The starting design is a 118-residue nanobody that the model cannot place with any certainty on its target, the twitching motility protein PilT. All structures and effects described here are computed predictions, and none has been confirmed by experiment.

Target sequence: MVQILAGEKGVGKTKRLIAMANEASKEAKGCVVFIDDDNSRMYDLHYSVRFVDTPKFIMESPQVFKGFVCGILSQNNDIEKVYIDGLNYIMEKINNSEFTEFICQLNDISKETETDFTMIISRKQEELPSEIHPYIIS

Starting nanobody: EVQLQASGGGLVQPGGSLRLSCAASGIIVSKVIMSWYRQAPGKQREVVATITSQGQTYYQDSVEGRFTISRDMAKNTVYLQMNSLKPEDTAVYFCNALTVRKGAKEYWGQGTQVTVSS

Here is the predicted structure of the unmutated complex.
């Protein structure tokens, strides 16, 4: 499934995502992956969580990022949960229609690979398309 | 069937203290992620403090050192001890429970009002 932590910067989403990843790593039978563009996150993650750093060229478009995620999944069939922060650079470049398509594509990947995605989107819920509101959690 | 009952809010002077309580039923507080949120008028709801099933704690920067999240497993209750309260802490405070098994599932309590004013 796909889930979204939505809200402006500074409302505690990053620490919540880290708490979720650490909790999941304790209960997961497969691999838990945390994707971010800030390496300092590694020090707050449980050692069993695989941290993946994203260089800026991966964050240029949703299609490049989607290909990056598919590459990670193709190398490790044991990945069951993926937690994603650092999408602001992509989100600044796309409109609501492109964002909805991106979420729908990730949802299709989630169903095909049986992988759960949880991601931070640094926008208020009311600023997001209504089509993606069912994916939003706090 | 899951119920979260938040209480302990009130009116206090700046520098005062309050302890919020969240009594849970239908879940076990030591098996889920428990959080306190707050929402001030005209602002987004924000995470204030979190305690994981293993007892790890996380705090919003503005409250770290002043607020303490804890739990009593025998009472199935989570607390937020709020010290050195400031007018900026004025908000409705909510208790939240989150599971991560088979996707995240979230449960909310009703809010309790905290007002800090001279």
């Amino acid at each position: 499934m796909v889930q979204i932590l939505a809200g402006e910067k500074g409302v505690g989403k990053t620490k919540r995502l880290i708490a979720m990843a650490n909790e999941a790593s304790k209960e997961a039978k497969g691999c838990v992956v945390f994707i971010d563009d800030d390496n300092s996150r590694m020090y707050d993650l449980h050692y069993s969580v695989r941290f993946v750093d994203t260089p800026k060229f991966i964050m240029e478009s949703p299609q490049v990022f989607k290909g990056f995620v598919c590459g990670i999944l193709s190398q490790n069939n044991d990945i069951e949960k993926v937690y994603i922060d650092g999408l602001n650079y992509i989100m600044e470049k796309i409109n609501n229609s492109e964002f909805t398509e991106f979420i729908c594509q990730l949802n299709d990947i989630s169903k095909e690979t049986e992988t759960d995605f949880t991601m931070i989107i640094s926008r208020k819920q009311e600023e997001l398309p209504s089509e993606i509101h069912p994916y939003i959690i706090s | 069937e899951v119920q979260l009952q938040a209480s302990g809010g009130g009116l206090v002077q700046p520098g005062g203290s309050l302890r919020l309580s969240c009594a849970a039923s239908g879940i076990i507080v030591s098996k889920v992620i428990m959080s306190w949120y707050r929402q001030a008028p005209g602002k987004q709801r924000e995470v204030v403090a979190t305690i994981t099933s293993q007892g790890q704690t996380y705090y919003q920067d503005s409250v770290e050192g002043r607020f303490t999240i804890s739990r009593d497993m025998a009472k199935n209750t989570v607390y937020l001890q709020m010290n050195s309260l400031k007018p900026e802490d004025t908000a409705v405070y909510f208790c939240n429970a989150l599971t991560v098994r088979k996707g995240a599932k979230e449960y909310w309590g009703q809010g309790t009002q905290v007002t800090v004013s001279s």

Residues are numbered sequentially along each chain, not by an antibody scheme. Every mutation is made in the parent, the best nanobody so far, and judged against it.

## Trial 1: p.Thr52Ile

Thr52 in CDR2 has no reliable contacts to start from, so what does isoleucine do here? Predicted affinity is far higher, and this variant becomes the parent. Ile52 rests against target Ala19, Asn22 and Glu23, suggesting that a larger, nonpolar side chain helps seat the loop on this helix.

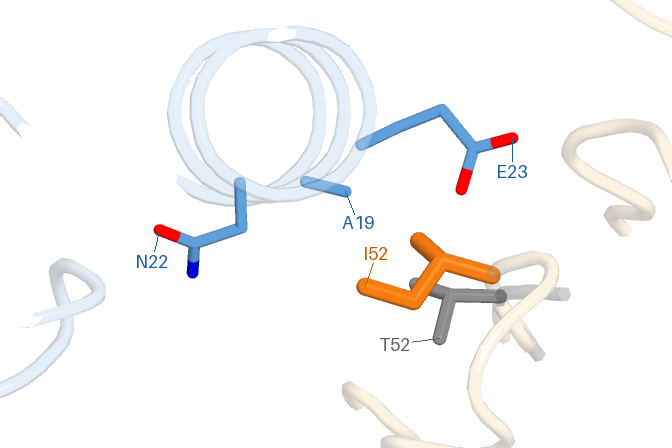
p.Thr52Ile with target Ala19, Asn22 and Glu23, showing the old side chain in gray, the new one in orange and target residues in blue. Only one of the repeated predictions is pictured each time, with dashes for its possible hydrogen bonds; a bond that most other predictions lack is treated as absent in the text.

## Trial 2: p.Asn96Tyr

Asn96 in CDR3 hydrogen-bonds to target Arg16; how does tyrosine compare? It underperforms badly in silico and is dropped. The nanobody no longer has a dependable placement, perhaps because the ring cannot fit where the short amide meets Arg16.

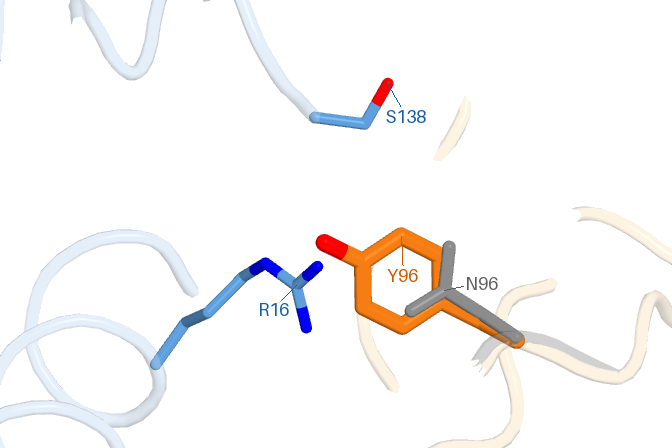
p.Asn96Tyr laid onto the parent's pose, with target Arg16 and Ser138.

## Trial 3: p.Lys102Gly

What happens when CDR3's Lys102, which only grazes target Lys81, becomes glycine? The modelled interaction gets stronger, and the mutation is kept. Gly102 merely brushes target Lys81 and Asp116, so contacts explain little. Removing a positive charge near Lys81 or freeing the backbone may help.

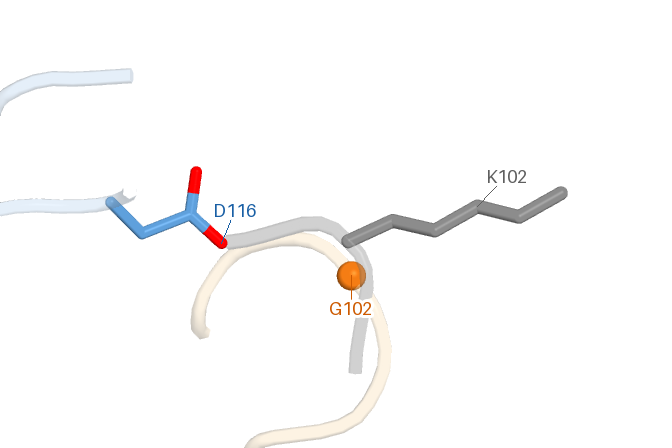
p.Lys102Gly with target Asp116.

## Trial 4: p.Tyr59Leu

Tyr59 in CDR2 hydrogen-bonds through its backbone to target Lys15; what follows from a switch to leucine? Predicted affinity is essentially unchanged, and the parent stays. Leu59 makes the same backbone bond, so the aromatic ring appears dispensable.

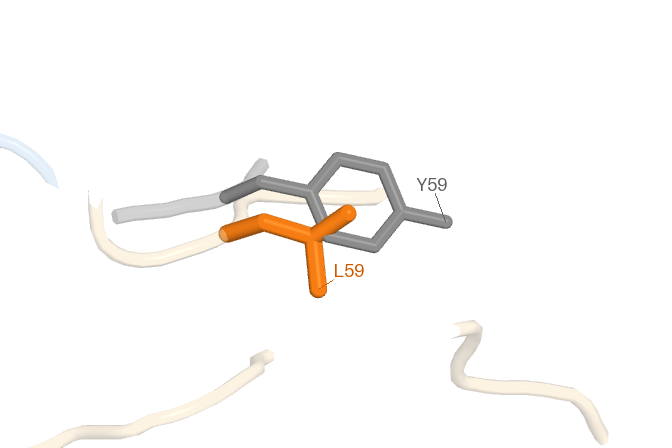
p.Tyr59Leu, with no target residue close enough to draw.

## Trial 5: p.Tyr59Arg

And if Tyr59, with its backbone bond to target Lys15, becomes arginine? By the model, this nanobody is much less likely to bind, so tyrosine remains. No reliable pose emerges. Since leucine is tolerated, the trouble may be positive charge near Lys15.

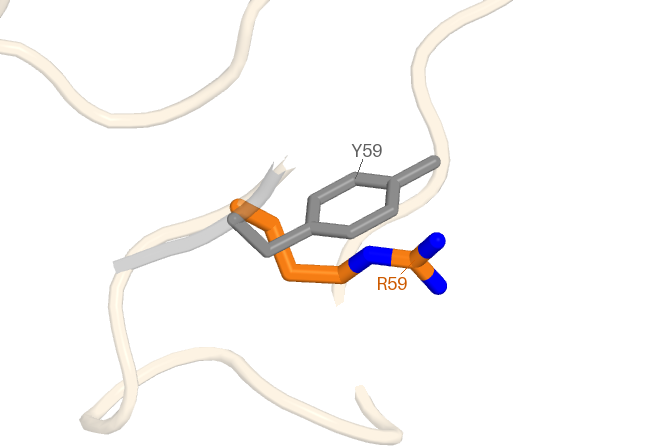
p.Tyr59Arg laid onto the parent's pose, with no target residue close enough to draw.

## Trial 6: p.Ser53Lys

Ser53 in CDR2 hydrogen-bonds to target Glu23 through both backbone and side chain; how does lysine fare? Predicted affinity is far lower, and the variant is set aside. Its placement is uncertain despite a charge that complements Glu23. Lysine is probably too long to reproduce serine's close bond.

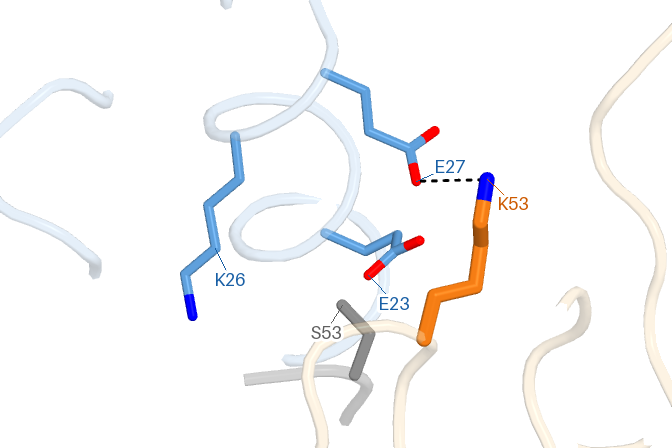
p.Ser53Lys with target Glu23, Lys26 and Glu27.

## Trial 7: p.Ser53Gly

What if glycine replaces Ser53, removing the hydroxyl that meets target Glu23? The modelled interaction gets weaker, so serine stays. Gly53 retains the backbone bond to Glu23, which suggests that the hydroxyl makes a contribution of its own.

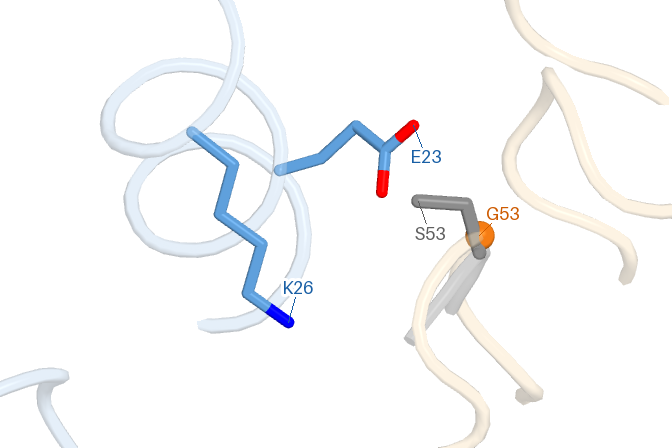
p.Ser53Gly with target Glu23 and Lys26.

## Trial 8: p.Ser53Asp

How does aspartate do in place of Ser53, the partner of target Glu23? It underperforms by a wide margin in silico and is discarded. The model cannot settle on a pose, plausibly because the new carboxylate repels Glu23.

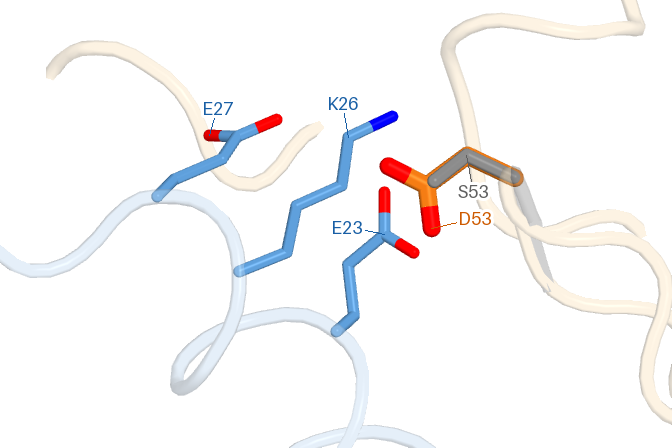
p.Ser53Asp laid onto the parent's pose, with target Glu23, Lys26 and Glu27.

## Trial 9: p.Leu98Lys

Leu98 in CDR3 lies against target Met20; what is the effect of lysine? Binding becomes far less likely by the model, and leucine is retained. No trustworthy pose remains. Burying a charge against nonpolar methionine is the likely cost.

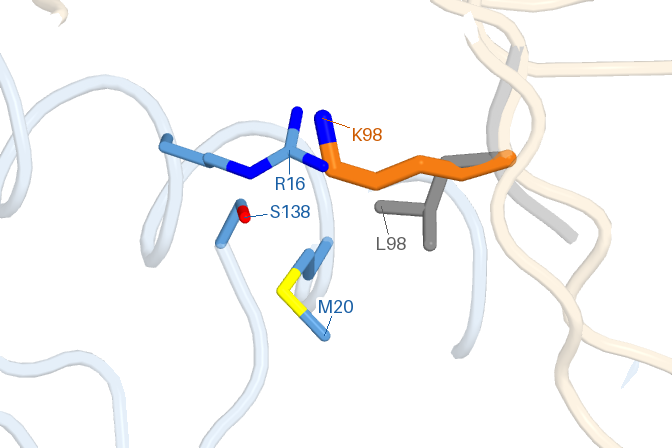
p.Leu98Lys laid onto the parent's pose, with target Arg16, Met20 and Ser138.

## Trial 10: p.Leu98Asp

What does aspartate do where Leu98 meets target Met20? Predicted affinity is much lower, leaving the parent in place. The pose is again unresolved. With either charge disfavored, this spot seems to need hydrophobic contact.

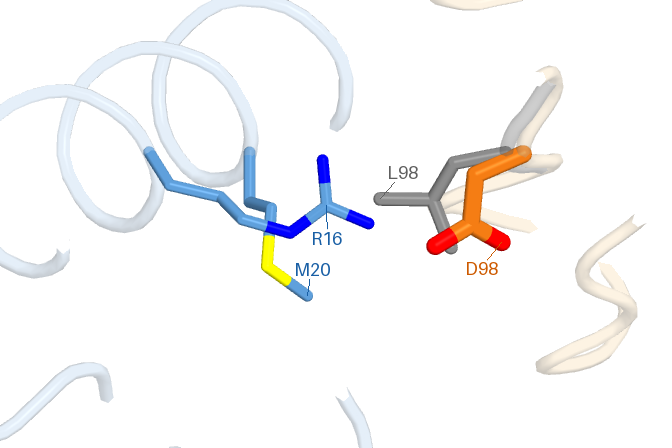
p.Leu98Asp laid onto the parent's pose, with target Arg16 and Met20.

## Trial 11: p.Gly103Ile

Gly103 in CDR3 makes only glancing contact with target Met1 and Gln3; what changes with isoleucine? The variant outperforms the parent in silico and takes its place. Ile103 nestles against Met1, probably adding nonpolar contact that glycine cannot supply.

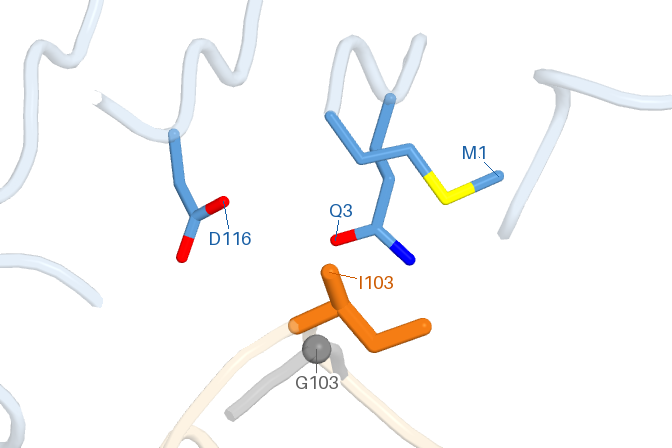
p.Gly103Ile with target Met1, Gln3 and Asp116.

## Trial 12: p.Val100Tyr

Val100 in CDR3 sits against target Met20, Glu23 and Ala24, with a backbone hydrogen bond to Lys81; how does tyrosine compare? The modelled interaction gets much weaker, and valine stays.

Tyr100 touches target Met20, Ala24 and Lys81 and hydrogen-bonds to Tyr83, but its backbone bond to Lys81 is gone. So are those from binder Gly102 to target Lys81 and from binder Ala104 to target Gln3. The bulky ring seems to lever the loop out of position.

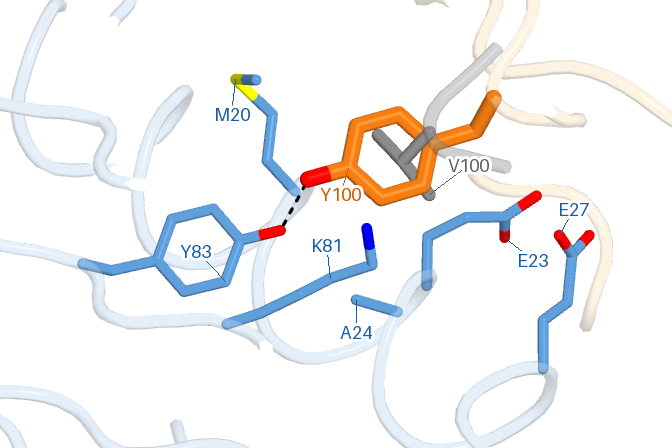
p.Val100Tyr with target Met20, Glu23, Ala24, Glu27, Lys81 and Tyr83.

## Trial 13: p.Tyr58Gly

Tyr58 in CDR2 covers target Ala19 and hydrogen-bonds to Asn22; what happens with glycine? The model finds the variant far less likely to bind, and it is dropped. Its position is uncertain, presumably because both the ring's packing and the hydroxyl are missing.

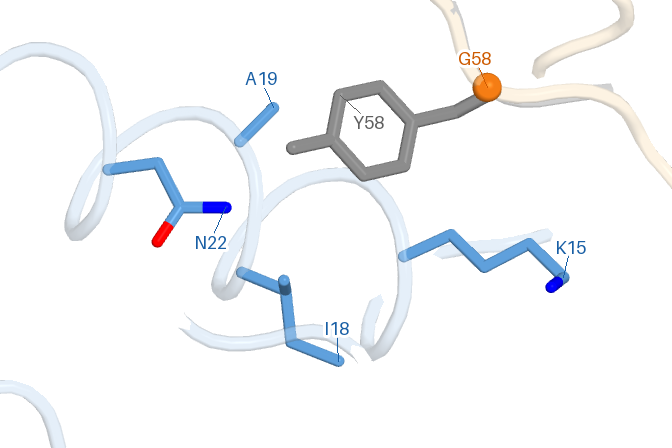
p.Tyr58Gly with target Lys15, Ile18, Ala19 and Asn22.

## Trial 14: p.Leu98Phe

What if phenylalanine takes over from Leu98 against target Met20? Predicted affinity is far lower, so the parent stands.

Phe98 contacts target Met20 and Ile137, and binder Ile52 gains contact with target Glu23. However, binder Asn96 loses its hydrogen bond to target Arg16, and binder Gly102 and Ala104 lose their backbone bonds to target Lys81 and Gln3. Size evidently matters alongside hydrophobicity, as the ring may displace CDR3.

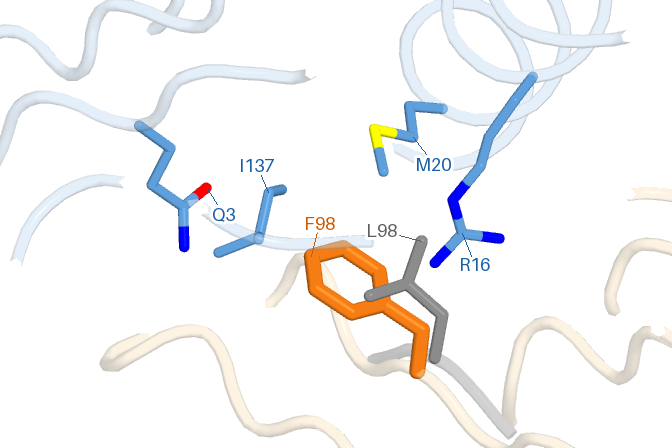
p.Leu98Phe with target Gln3, Arg16, Met20 and Ile137.

## Trial 15: p.Ser53Tyr

In the current parent, Ser53 hydrogen-bonds to target Lys26 as well as Glu23; how does tyrosine fare? In silico it underperforms heavily and is not kept. No convincing pose is found, perhaps because the ring crowds the site and carries its hydroxyl too far out.

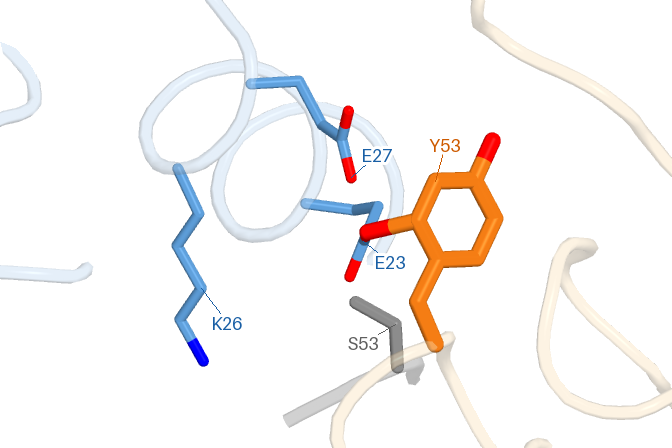
p.Ser53Tyr with target Glu23, Lys26 and Glu27.

## Trial 16: p.Ala104Phe

Ala104 in CDR3 makes a backbone hydrogen bond to target Gln3; what does phenylalanine do here? The modelled interaction gets far weaker, and alanine remains.

Phe104 lies against target Met1, Gln3 and Ile137, while binder Arg101 gains packing against target Glu27. Yet the bond to Gln3 disappears, along with binder Gly102's backbone bond to target Lys81 and binder Ile103's contact with Met1. The loop probably rearranges to make room for the ring.

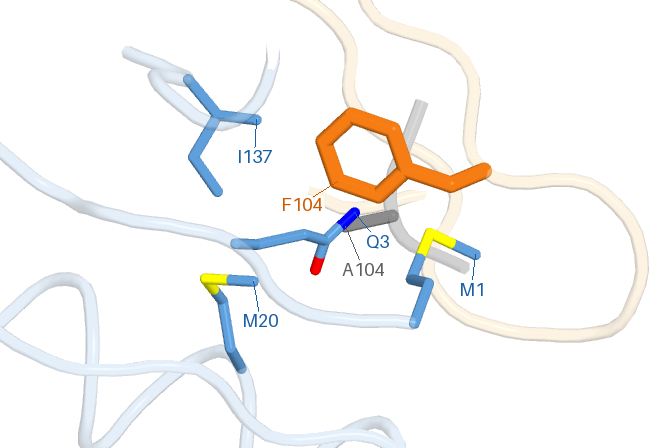
p.Ala104Phe with target Met1, Gln3, Met20 and Ile137.

## What this target wants

The best design is p.Thr52Ile/p.Lys102Gly/p.Gly103Ile. Its predicted affinity is far higher than that of the starting nanobody, and its interface is modelled with confidence.

Final nanobody: EVQLQASGGGLVQPGGSLRLSCAASGIIVSKVIMSWYRQAPGKQREVVATIISQGQTYYQDSVEGRFTISRDMAKNTVYLQMNSLKPEDTAVYFCNALTVRGIAKEYWGQGTQVTVSS

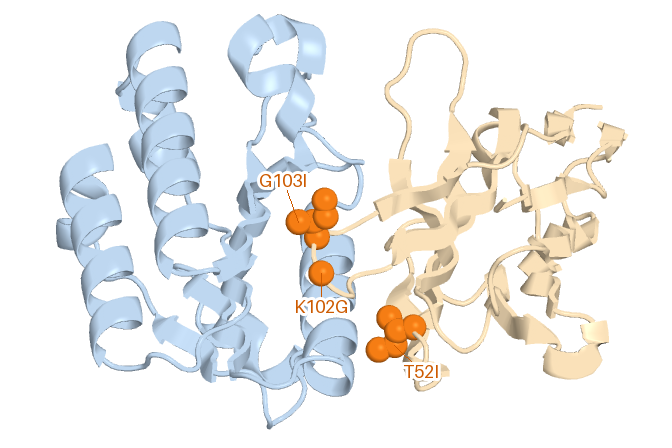
The whole final complex, with the target in pale blue, the binder in pale orange and side chains that differ from the start as orange spheres.

The predictions favor nonpolar coverage of the target helix around Ala19 and Met20. On the binder, this means isoleucine at 52, the ring and hydroxyl of Tyr58, and the moderately sized aliphatic side chains of Leu98 and Val100. Position 53 does best with serine, whose small hydroxyl reaches target Glu23 and Lys26.

In CDR3, they favor glycine at 102, isoleucine at 103 against target Met1, and a small residue at 104, with the loop's backbone bonded to target Lys81 and Gln3. Binder Asn96 supplies a short polar partner for target Arg16. Salt bridges from binder Asp61, Arg101 and Glu106 to target Lys15, Glu27 and Arg16, respectively, also appear in the model, as do other framework contacts, but no trial tests them.

The predictions argue against charge at binder positions 53 and 98, and against arginine at 59, where leucine is tolerated. They also disfavor the aromatic rings tried at 53, 96, 98, 100 and 104. In CDR3, new side-chain contacts appear to be a poor trade for the loop's backbone hydrogen bonds.